# Side-chain changes in a minibinder against a fungal phosphatase

An exposed tryptophan marks one end of the site studied here, on a protein-tyrosine-phosphatase from Mycosphaerellales. The binder is a helical protein of 66 residues. Every structure and every effect on binding below is a computational judgement of a predicted interface, not a measurement.

Target sequence: MARFWEFAQLSDSFKGMSWFDRVPKMSEKLYIGGLSALYKEPDPLKDGGVTHVLSALDFDVRDSKQLKDYQHLTISVDDDPNEDLLSHFPQTNAFIDAGLQNGGGVFVHCAMGVSRSATFVCAYLMWKHKISSESALKWLREGRKRATPNAGFMEQLAVYDAMLHAEDQSTRDAILQKWKKSRKGSSKL

Starting binder: MSSKEEFDAFIEAFLDIKSTGDVTGLEEVLRNINPGNKEFYVFFIFDHAPDDLDPDELDRLDEVLQ

In silico complex, binder last:
């Protein structure tokens, strides 16, 4: 394909780009990537032993032919700093954790595999392994260098870190509600 | 056009190339995409285009994506 897209290969945006990468340093089959992976031949999801797919997109792909053989969860969110991913972390963490049981594999993706999917993978690593948001992102980037949550999502991961260190559910709820109020108060005008 | 409508149109036109070898439908879709999605579509085409697609058809896609 070098001749076909020669100009695209000169772009920094395309250098070394992968659509399907394994989260390193764990025995479980957790993968991160982009929507393009669902259309690749040969199928990297089947080769990787994927059984569960988490889609973080601003539209629904659940009825896609490519997803018919997988357990799937779709979270409808944009790659926009003001989108609320934080409220979804309990659901997405549970989905990922369940999918990794008994030799299963989980593919977490958004459109480009850079921001939304990276955020959900980091939240899982933080919850599962009791590590900071910065450590989770550093870990993820060892397997996918392009993983770069946007600034609003990085803020949400930091809030989640505080929630995970809270003494009880009431404190966690208070932290979440404080964050929700602060984003609404700053979004208009 | 919504992101879903745009993506669905892209996928339909792209898969049509695999059977026809003709990029005309895809050219039309690419002229009307949200510019913020261009990088995704360029990389998708790069990864999935048939190896035997006519060089003249490839040149047409290259021009639209400039």
């Amino acid at each position: 394909m070098a001749r076909f897209w020669e100009f695209a290969q000169l772009s920094d945006s395309f250098k070394g780009m992968s659509w399907f990468d394994r989260v390193p340093k764990m025995s479980e089959k957790l993968y991160i990537g982009g929507l393009s992976a669902l259309y690749k031949e040969p199928d990297p999801l089947k080769d990787g032993g994927v059984t569960h797919v988490l889609s973080a997109l601003d539209f629904d792909v659940r009825d896609s032919k490519q997803l018919k053989d997988y357990q799937h969860l779709t979270i409808s969110v944009d790659d926009d700093p003001n989108e609320d991913l934080l409220s979804h972390f309990p659901q997405t963490n549970a989905f990922i954790d369940a999918g990794l049981q008994n030799g299963g594999g989980v593919f977490v993706h958004c459109a480009m595999g850079v921001s939304r999917s990276a955020t959900f993978v980091c939240a899982y690593l933080m919850w599962k392994h009791k590590i900071s948001s910065e450590s989770a992102l550093k870990w993820l980037r060892e397997g996918r260098k392009r993983a770069t949550p946007n600034a609003g999502f990085m803020e949400q991961l930091a809030v989640y870190d505080a929630m995970l260190h809270a003494e009880d559910q009431s404190t966690r709820d208070a932290i979440l509600q404080k964050w929700k109020k602060s984003r609404k108060g700053s979004s208009k005008l | 056009m919504s992101s879903k409508e745009e993506f669905d149109a892209f996928i339909e036109a792209f898969l049509d190339i695999k059977s026809t070898g003709d990029v005309t439908g895809l050219e039309e879709v690419l002229r009307n995409i949200n510019p913020g999605n261009k990088e995704f579509y360029v990389f998708f085409i790069f990864d999935h285009a048939p190896d035997d697609l006519d060089p003249d058809e490839l040149d047409r896609l290259d021009e639209v994506l400039q």

Initially, the binder's first helix rests against the target's Leu35, Tyr39 and Phe59, its third spans the site from Trp5 to Lys40, and its fourth meets Trp5. Each variant mutates the best binder so far, called the running best.

## 1. Positions 44 and 62

Phenylalanine 44, which lies against the target's Ser36 and Tyr39, changes to arginine, and aspartate 62, which grazes its Trp5, to asparagine. With these mutations, the binder is predicted to bind worse. No reliable pose emerges. A charge replacing a packed ring is a plausible cause, though the mutations are not separated.

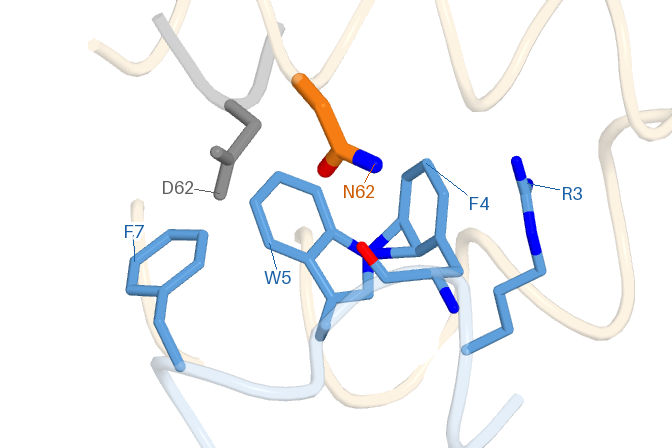
Aspartate 62 to asparagine, overlaid on the earlier pose near the target's Arg3, Phe4 and Trp5, with the old side chain gray, the new orange and target residues blue. Only one of the repeated predictions is pictured each time, with dashes for its possible hydrogen bonds; some don't hold up in repeat predictions, and the text doesn't count them.

## 2. Position 44

Phenylalanine 44 to glutamine alters the same contact with the target's Ser36 and Tyr39, this time alone. The computed effect is unfavorable, and the pose is again uncertain. Even an uncharged polar group seems a poor substitute for the ring.

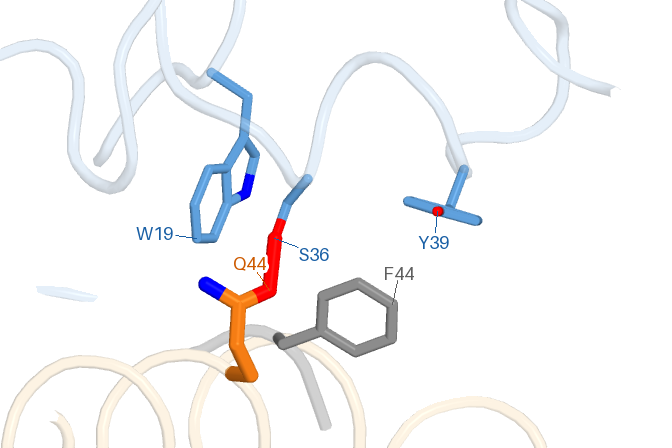
Phenylalanine 44 to glutamine, with the target's Trp19, Ser36 and Tyr39.

## 3. Positions 7 and 48

Phenylalanine 7, which touches the target's Leu35, Tyr39 and Phe59, changes to tyrosine. So does histidine 48, which packs against the target's Ser36, Tyr39 and Lys40 and hydrogen-bonds to their backbone. The pair underperforms the running best in prediction and cannot be placed confidently. Either a buried hydroxyl at 7 or extra bulk at 48 could be responsible.

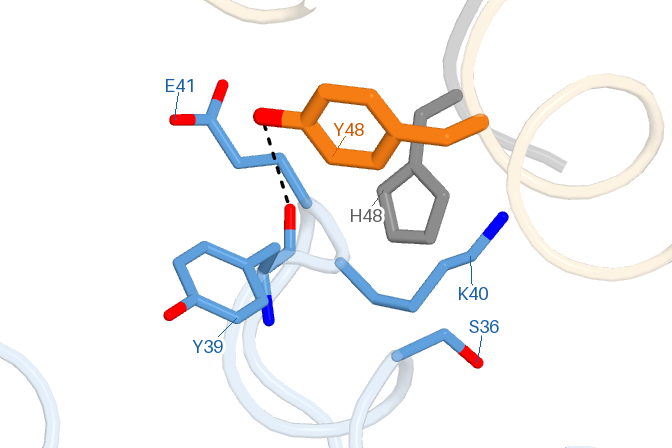
Histidine 48 to tyrosine, with the target's Ser36, Tyr39 and Lys40.

## 4. Positions 4 and 48

Histidine 48 to tyrosine now accompanies lysine 4 to isoleucine, at a contact with the target's Phe59. The modelled binder falls below the running best, without a dependable pose. Suspicion rests on the shared tyrosine, although it is never tested alone.

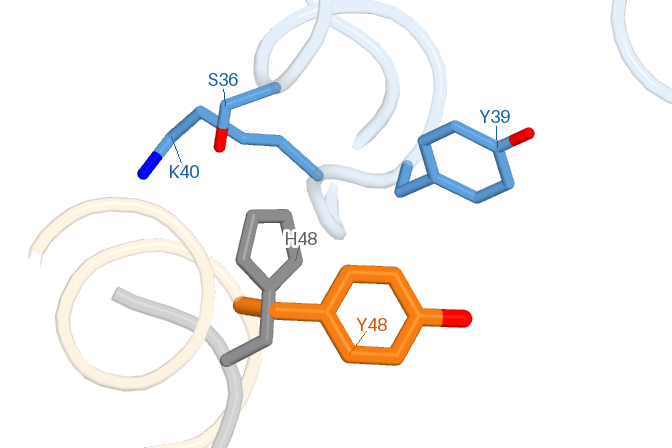
Histidine 48 to tyrosine, overlaid on the earlier pose beside the target's Ser36, Tyr39 and Lys40.

## 5. Position 32

Asparagine 32 to lysine alters a second-helix residue with no lasting target contact. If this mutation is made, the binder is expected to bind about equally well. The lysine also stays clear of the target and is not retained.

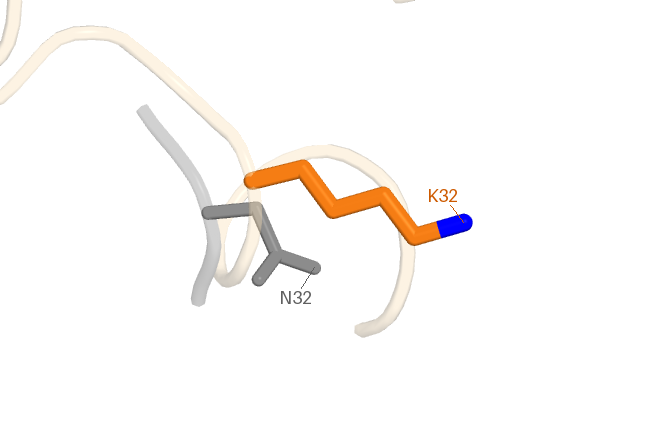
Asparagine 32 to lysine, with no target residue near enough to draw.

## 6. Positions 55 and 61

In the fourth helix, proline 55, off the interface, and leucine 61, against the target's Trp5, both change to tyrosine. The predicted effect is neutral, and neither is kept. The binder's Tyr55 reaches Trp5 while Tyr61 loses it, so gain and loss may cancel.

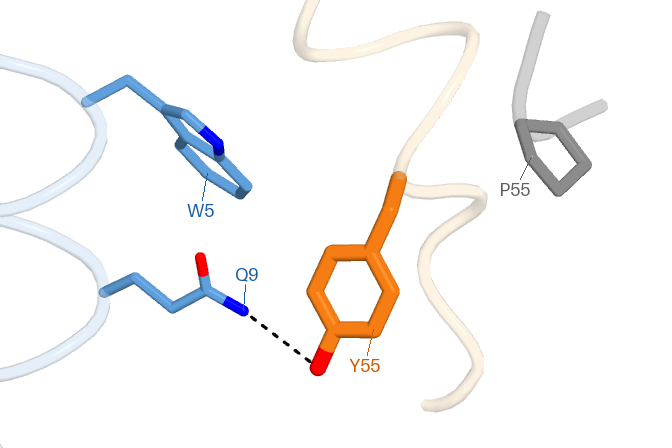
Proline 55 to tyrosine near the target's Trp5 and Gln9, with the old binder overlaid on the new pose.

## 7. Position 64

Valine 64 to alanine trims a fourth-helix residue that has no steady contact. The variant roughly matches the running best in prediction and is set aside. The alanine also misses the target, and contacts shift elsewhere without evident benefit.

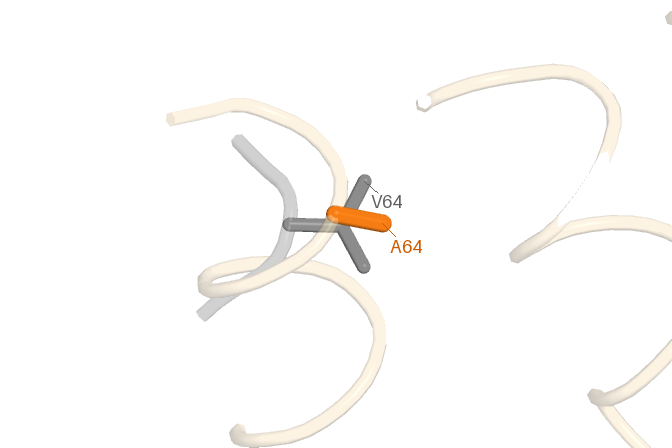
Valine 64 to alanine, with the old binder overlaid on the new pose and no target residue nearby.

## 8. Position 39

Glutamate 39 to leucine replaces a third-helix contact with the target's Met112. The modelled binder performs like the running best, which stands. Leucine forms no steady contact here, suggesting that the glutamate's contributed little.

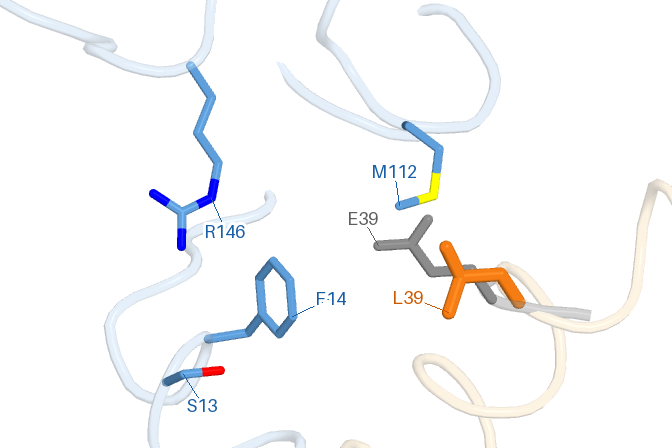
Glutamate 39 to leucine, with the target's Phe14, Met112 and Arg146.

## 9. Positions 3 and 15

Serine 3, which hydrogen-bonds to the target's Asp58 and touches Phe59, changes to arginine, and leucine 15, without steady contact, to glutamate. With both, the binder is predicted to bind better and becomes the running best. Its Arg3 lies along Asp58 and Phe59, while Glu15 makes no steady contact in this model. A long cationic chain may suit that acidic and aromatic loop, but neither mutation is isolated.

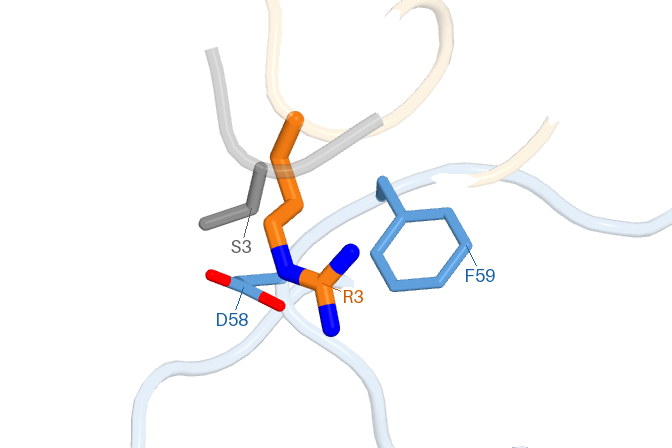
Serine 3 to arginine, with the target's Asp58 and Phe59.

## 10. Positions 40 and 46

Phenylalanine 40, against the target's Leu35 and Met112, changes to tryptophan, and phenylalanine 46, against its Trp5 and Phe14, to methionine. The computed effect is neutral, so both are dropped. The tryptophan additionally reaches the target's Ser36 and Ala111, hydrogen-bonding to the latter's backbone, and the methionine adds Ala8. More contacts need not mean a better design.

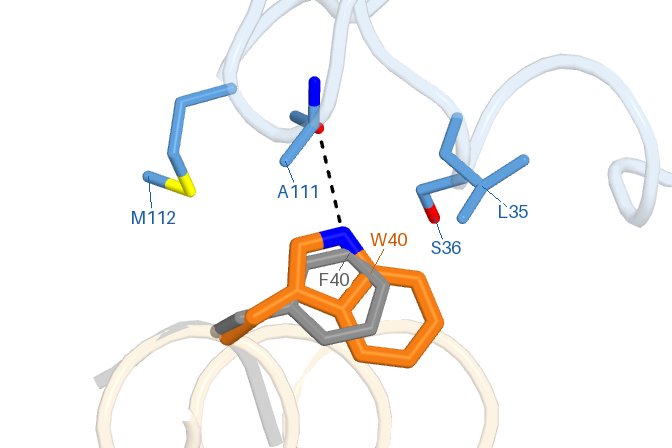
Phenylalanine 40 to tryptophan, with the target's Leu35, Ser36, Ala111 and Met112.

## 11. Position 48

Histidine 48, now resting on the target's Tyr39 and Lys40, changes to valine. This variant outperforms the running best in prediction and replaces it. Valine sits against the target's Ser36 and Tyr39, while the binder's Asp47 gains contact with Trp19 and a hydrogen bond to Ser36. A compact nonpolar residue may let the helix settle closer, consistent with the earlier tyrosine results.

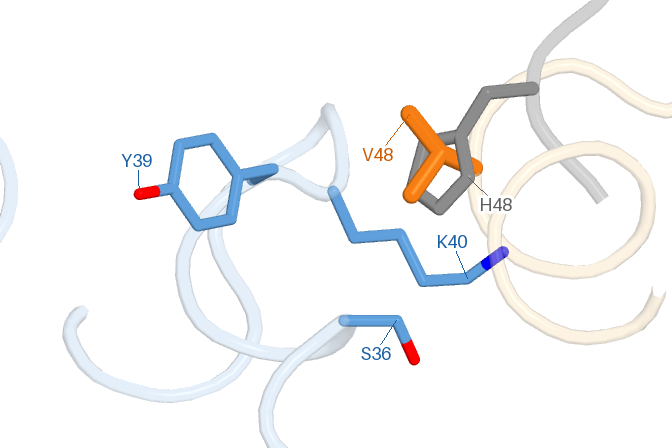
Histidine 48 to valine, with the target's Ser36, Tyr39 and Lys40.

## 12. Positions 44 and 50

Phenylalanine 44, on the target's Ser36 and Tyr39, changes to methionine, and proline 50, a loop residue off the interface, to aspartate. The modelled binder underperforms the running best. Methionine keeps both partners, but the binder's Phe43 loses the target's Trp19. Poorer packing without the ring or a looser loop could explain this.

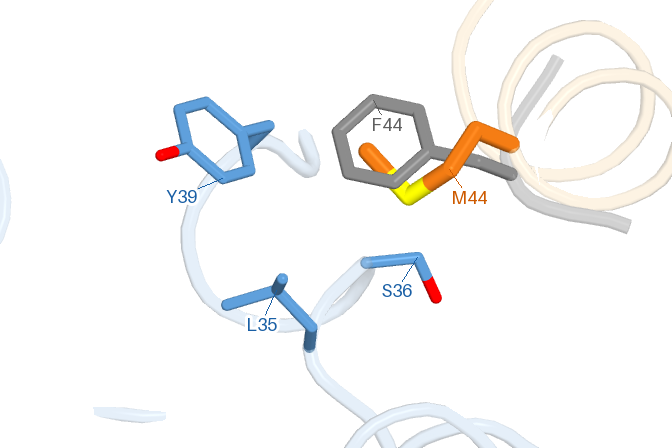
Phenylalanine 44 to methionine, with the target's Leu35, Ser36 and Tyr39.

## 13. Positions 39 and 47

Glutamate 39, currently without steady contact, changes to leucine, and aspartate 47 to tyrosine. The aspartate touches the target's Trp19, hydrogen-bonds to Ser36 and forms a salt bridge with Lys40. Once these mutations are made, the binder is expected to bind better, and both are carried forward. Tyrosine gives up those polar side-chain bonds but packs against the same residues and retains a backbone hydrogen bond to Lys40. Since the leucine was neutral earlier and still lacks contact, the ring beside Trp19 is the likelier contributor.

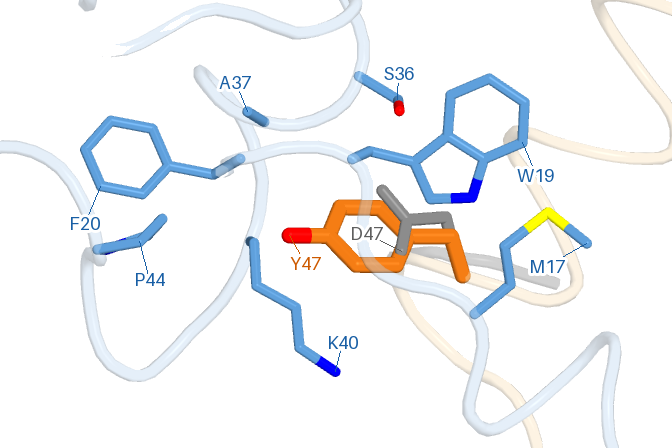
Aspartate 47 to tyrosine, with the target's Trp19, Ser36 and Lys40.

## 14. Positions 47 and 58

Tyrosine 47, against the target's Trp19, Ser36 and Lys40, changes to leucine, and leucine 58, against its Phe4 and Trp5, to alanine. The predicted effect is unfavorable. The binder's Leu47 touches Met17 and Trp19 but no longer packs against Ser36 or Lys40, and Ala58 loses Phe4. Either smaller side chain may leave too much surface uncovered.

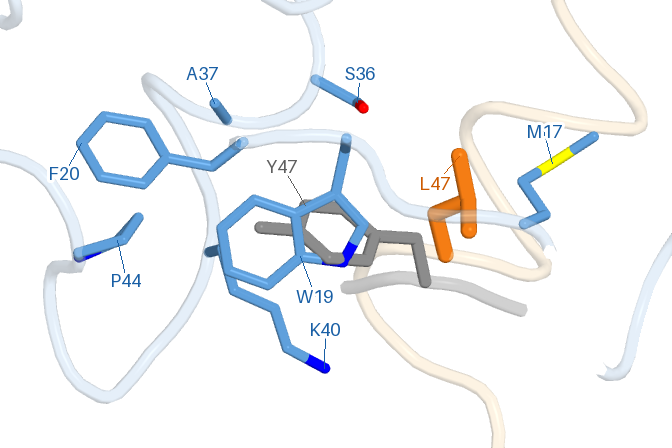
Tyrosine 47 to leucine, with the target's Met17, Trp19, Ser36 and Lys40.

## 15. Positions 42, 43, 46 and 57

The mutations are valine 42 to glycine, phenylalanine 43 to leucine, phenylalanine 46 to methionine and glutamate 57 to aspartate. On the target, Val42 touches Phe4 and Phe7; Phe43 touches Phe14, Trp19 and Met112; and Phe46 touches Phe4, Ala8, Phe14 and Lys15. The binder's Glu57 has no steady partner.

The set surpasses the running best in prediction and is adopted. The binder's Leu43 keeps its partners, Met46 moves to the target's Trp5, and Gly42 and Asp57 have none. Reduced bulk might ease the fit, but the contacts do not explain the gain or single out a mutation.

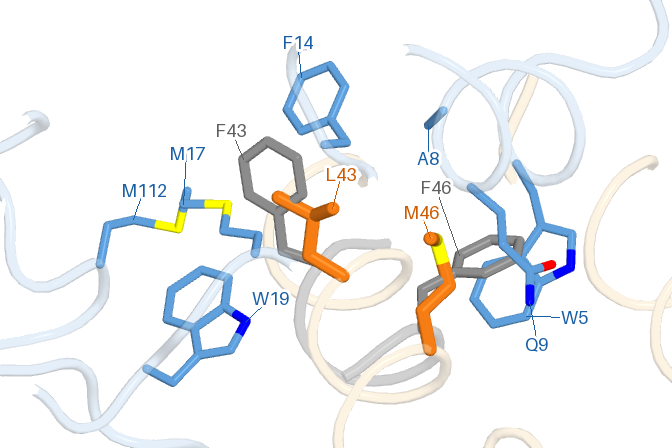
Phenylalanine 43 to leucine and phenylalanine 46 to methionine, with the target's Trp5, Phe14, Trp19 and Met112.

## 16. Positions 7, 15, 48 and 62

Phenylalanine 7 to aspartate and valine 48 to alanine both alter contacts with the target's Tyr39, the former also with Leu35 and Phe59. Glutamate 15 to aspartate shortens a residue now salt-bridged to the target's Lys65. Aspartate 62 to leucine replaces one that touches its Arg3 and Trp5 and hydrogen-bonds to the Phe4 and Trp5 backbone.

The modelled binder falls far below the running best, and no trustworthy pose remains. Burying a charge at 7 is a likely cost, though any of these mutations may contribute.

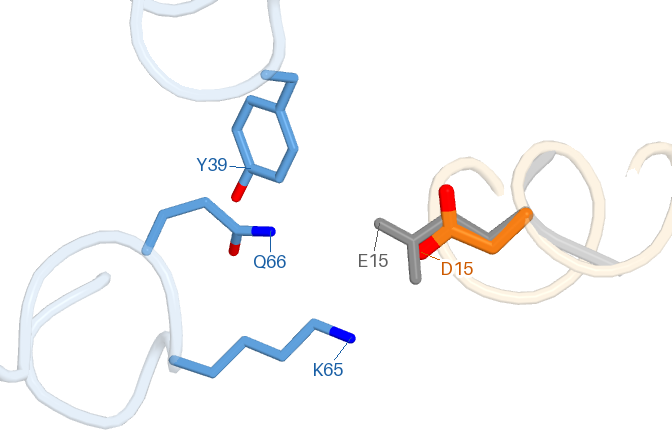
Glutamate 15 to aspartate, overlaid on the earlier pose near the target's Tyr39, Lys65 and Gln66.

## 17. Positions 44 and 48

Phenylalanine 44 and valine 48, both against the target's Tyr39 and the former also against Ser36, change to leucine. With this pair, the binder is predicted to bind far worse. Its Leu44 loses Tyr39, Leu48 reaches Tyr39 and Lys40, and Phe40 loses the target's Leu35. Removing the ring while enlarging its neighbor probably disturbs how the helix seats.

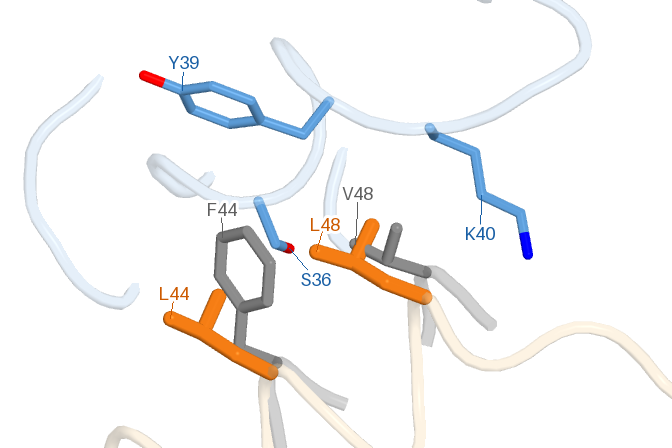
Phenylalanine 44 and valine 48 to leucine, with the target's Ser36, Tyr39 and Lys40.

## What the target favors

The best design is variant 15, which also carries the mutations of variants 9, 11 and 13. It is predicted to be far better than the starting binder, with a confidently modelled interface.

Final binder: MSRKEEFDAFIEAFEDIKSTGDVTGLEEVLRNINPGNKLFYGLFIMYVAPDDLDPDDLDRLDEVLQ

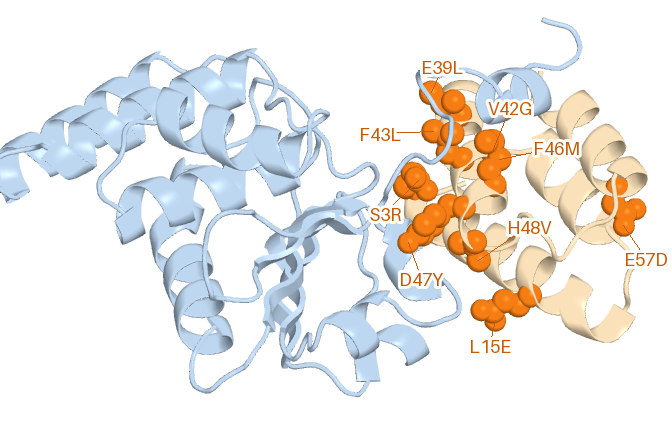
The final complex, with the target pale blue, the binder pale orange and side chains that differ from the start as orange spheres.

The predictions favor nonpolar packing around the target's Leu35, Ser36 and Tyr39: phenylalanine at binder positions 7, 40 and 44, isoleucine at 11 and a compact valine at 48. Beside the target's Trp19, they favor tyrosine at 47 and accommodate leucine at 43. The target's Trp5 is covered by the binder's Met46 and Leu58, with Asp62 bonding to the adjacent backbone. At the rim, the binder's Arg3 and Lys4 lie on the target's Phe59, while Lys4 and Glu15 pair with its Asp63 and Lys65.

The predictions argue most consistently against replacing the binder's Phe44. With less certainty, because the mutations come in combination, they also disfavor polar groups at 7, large residues at 48 and smaller ones at 47 and 58.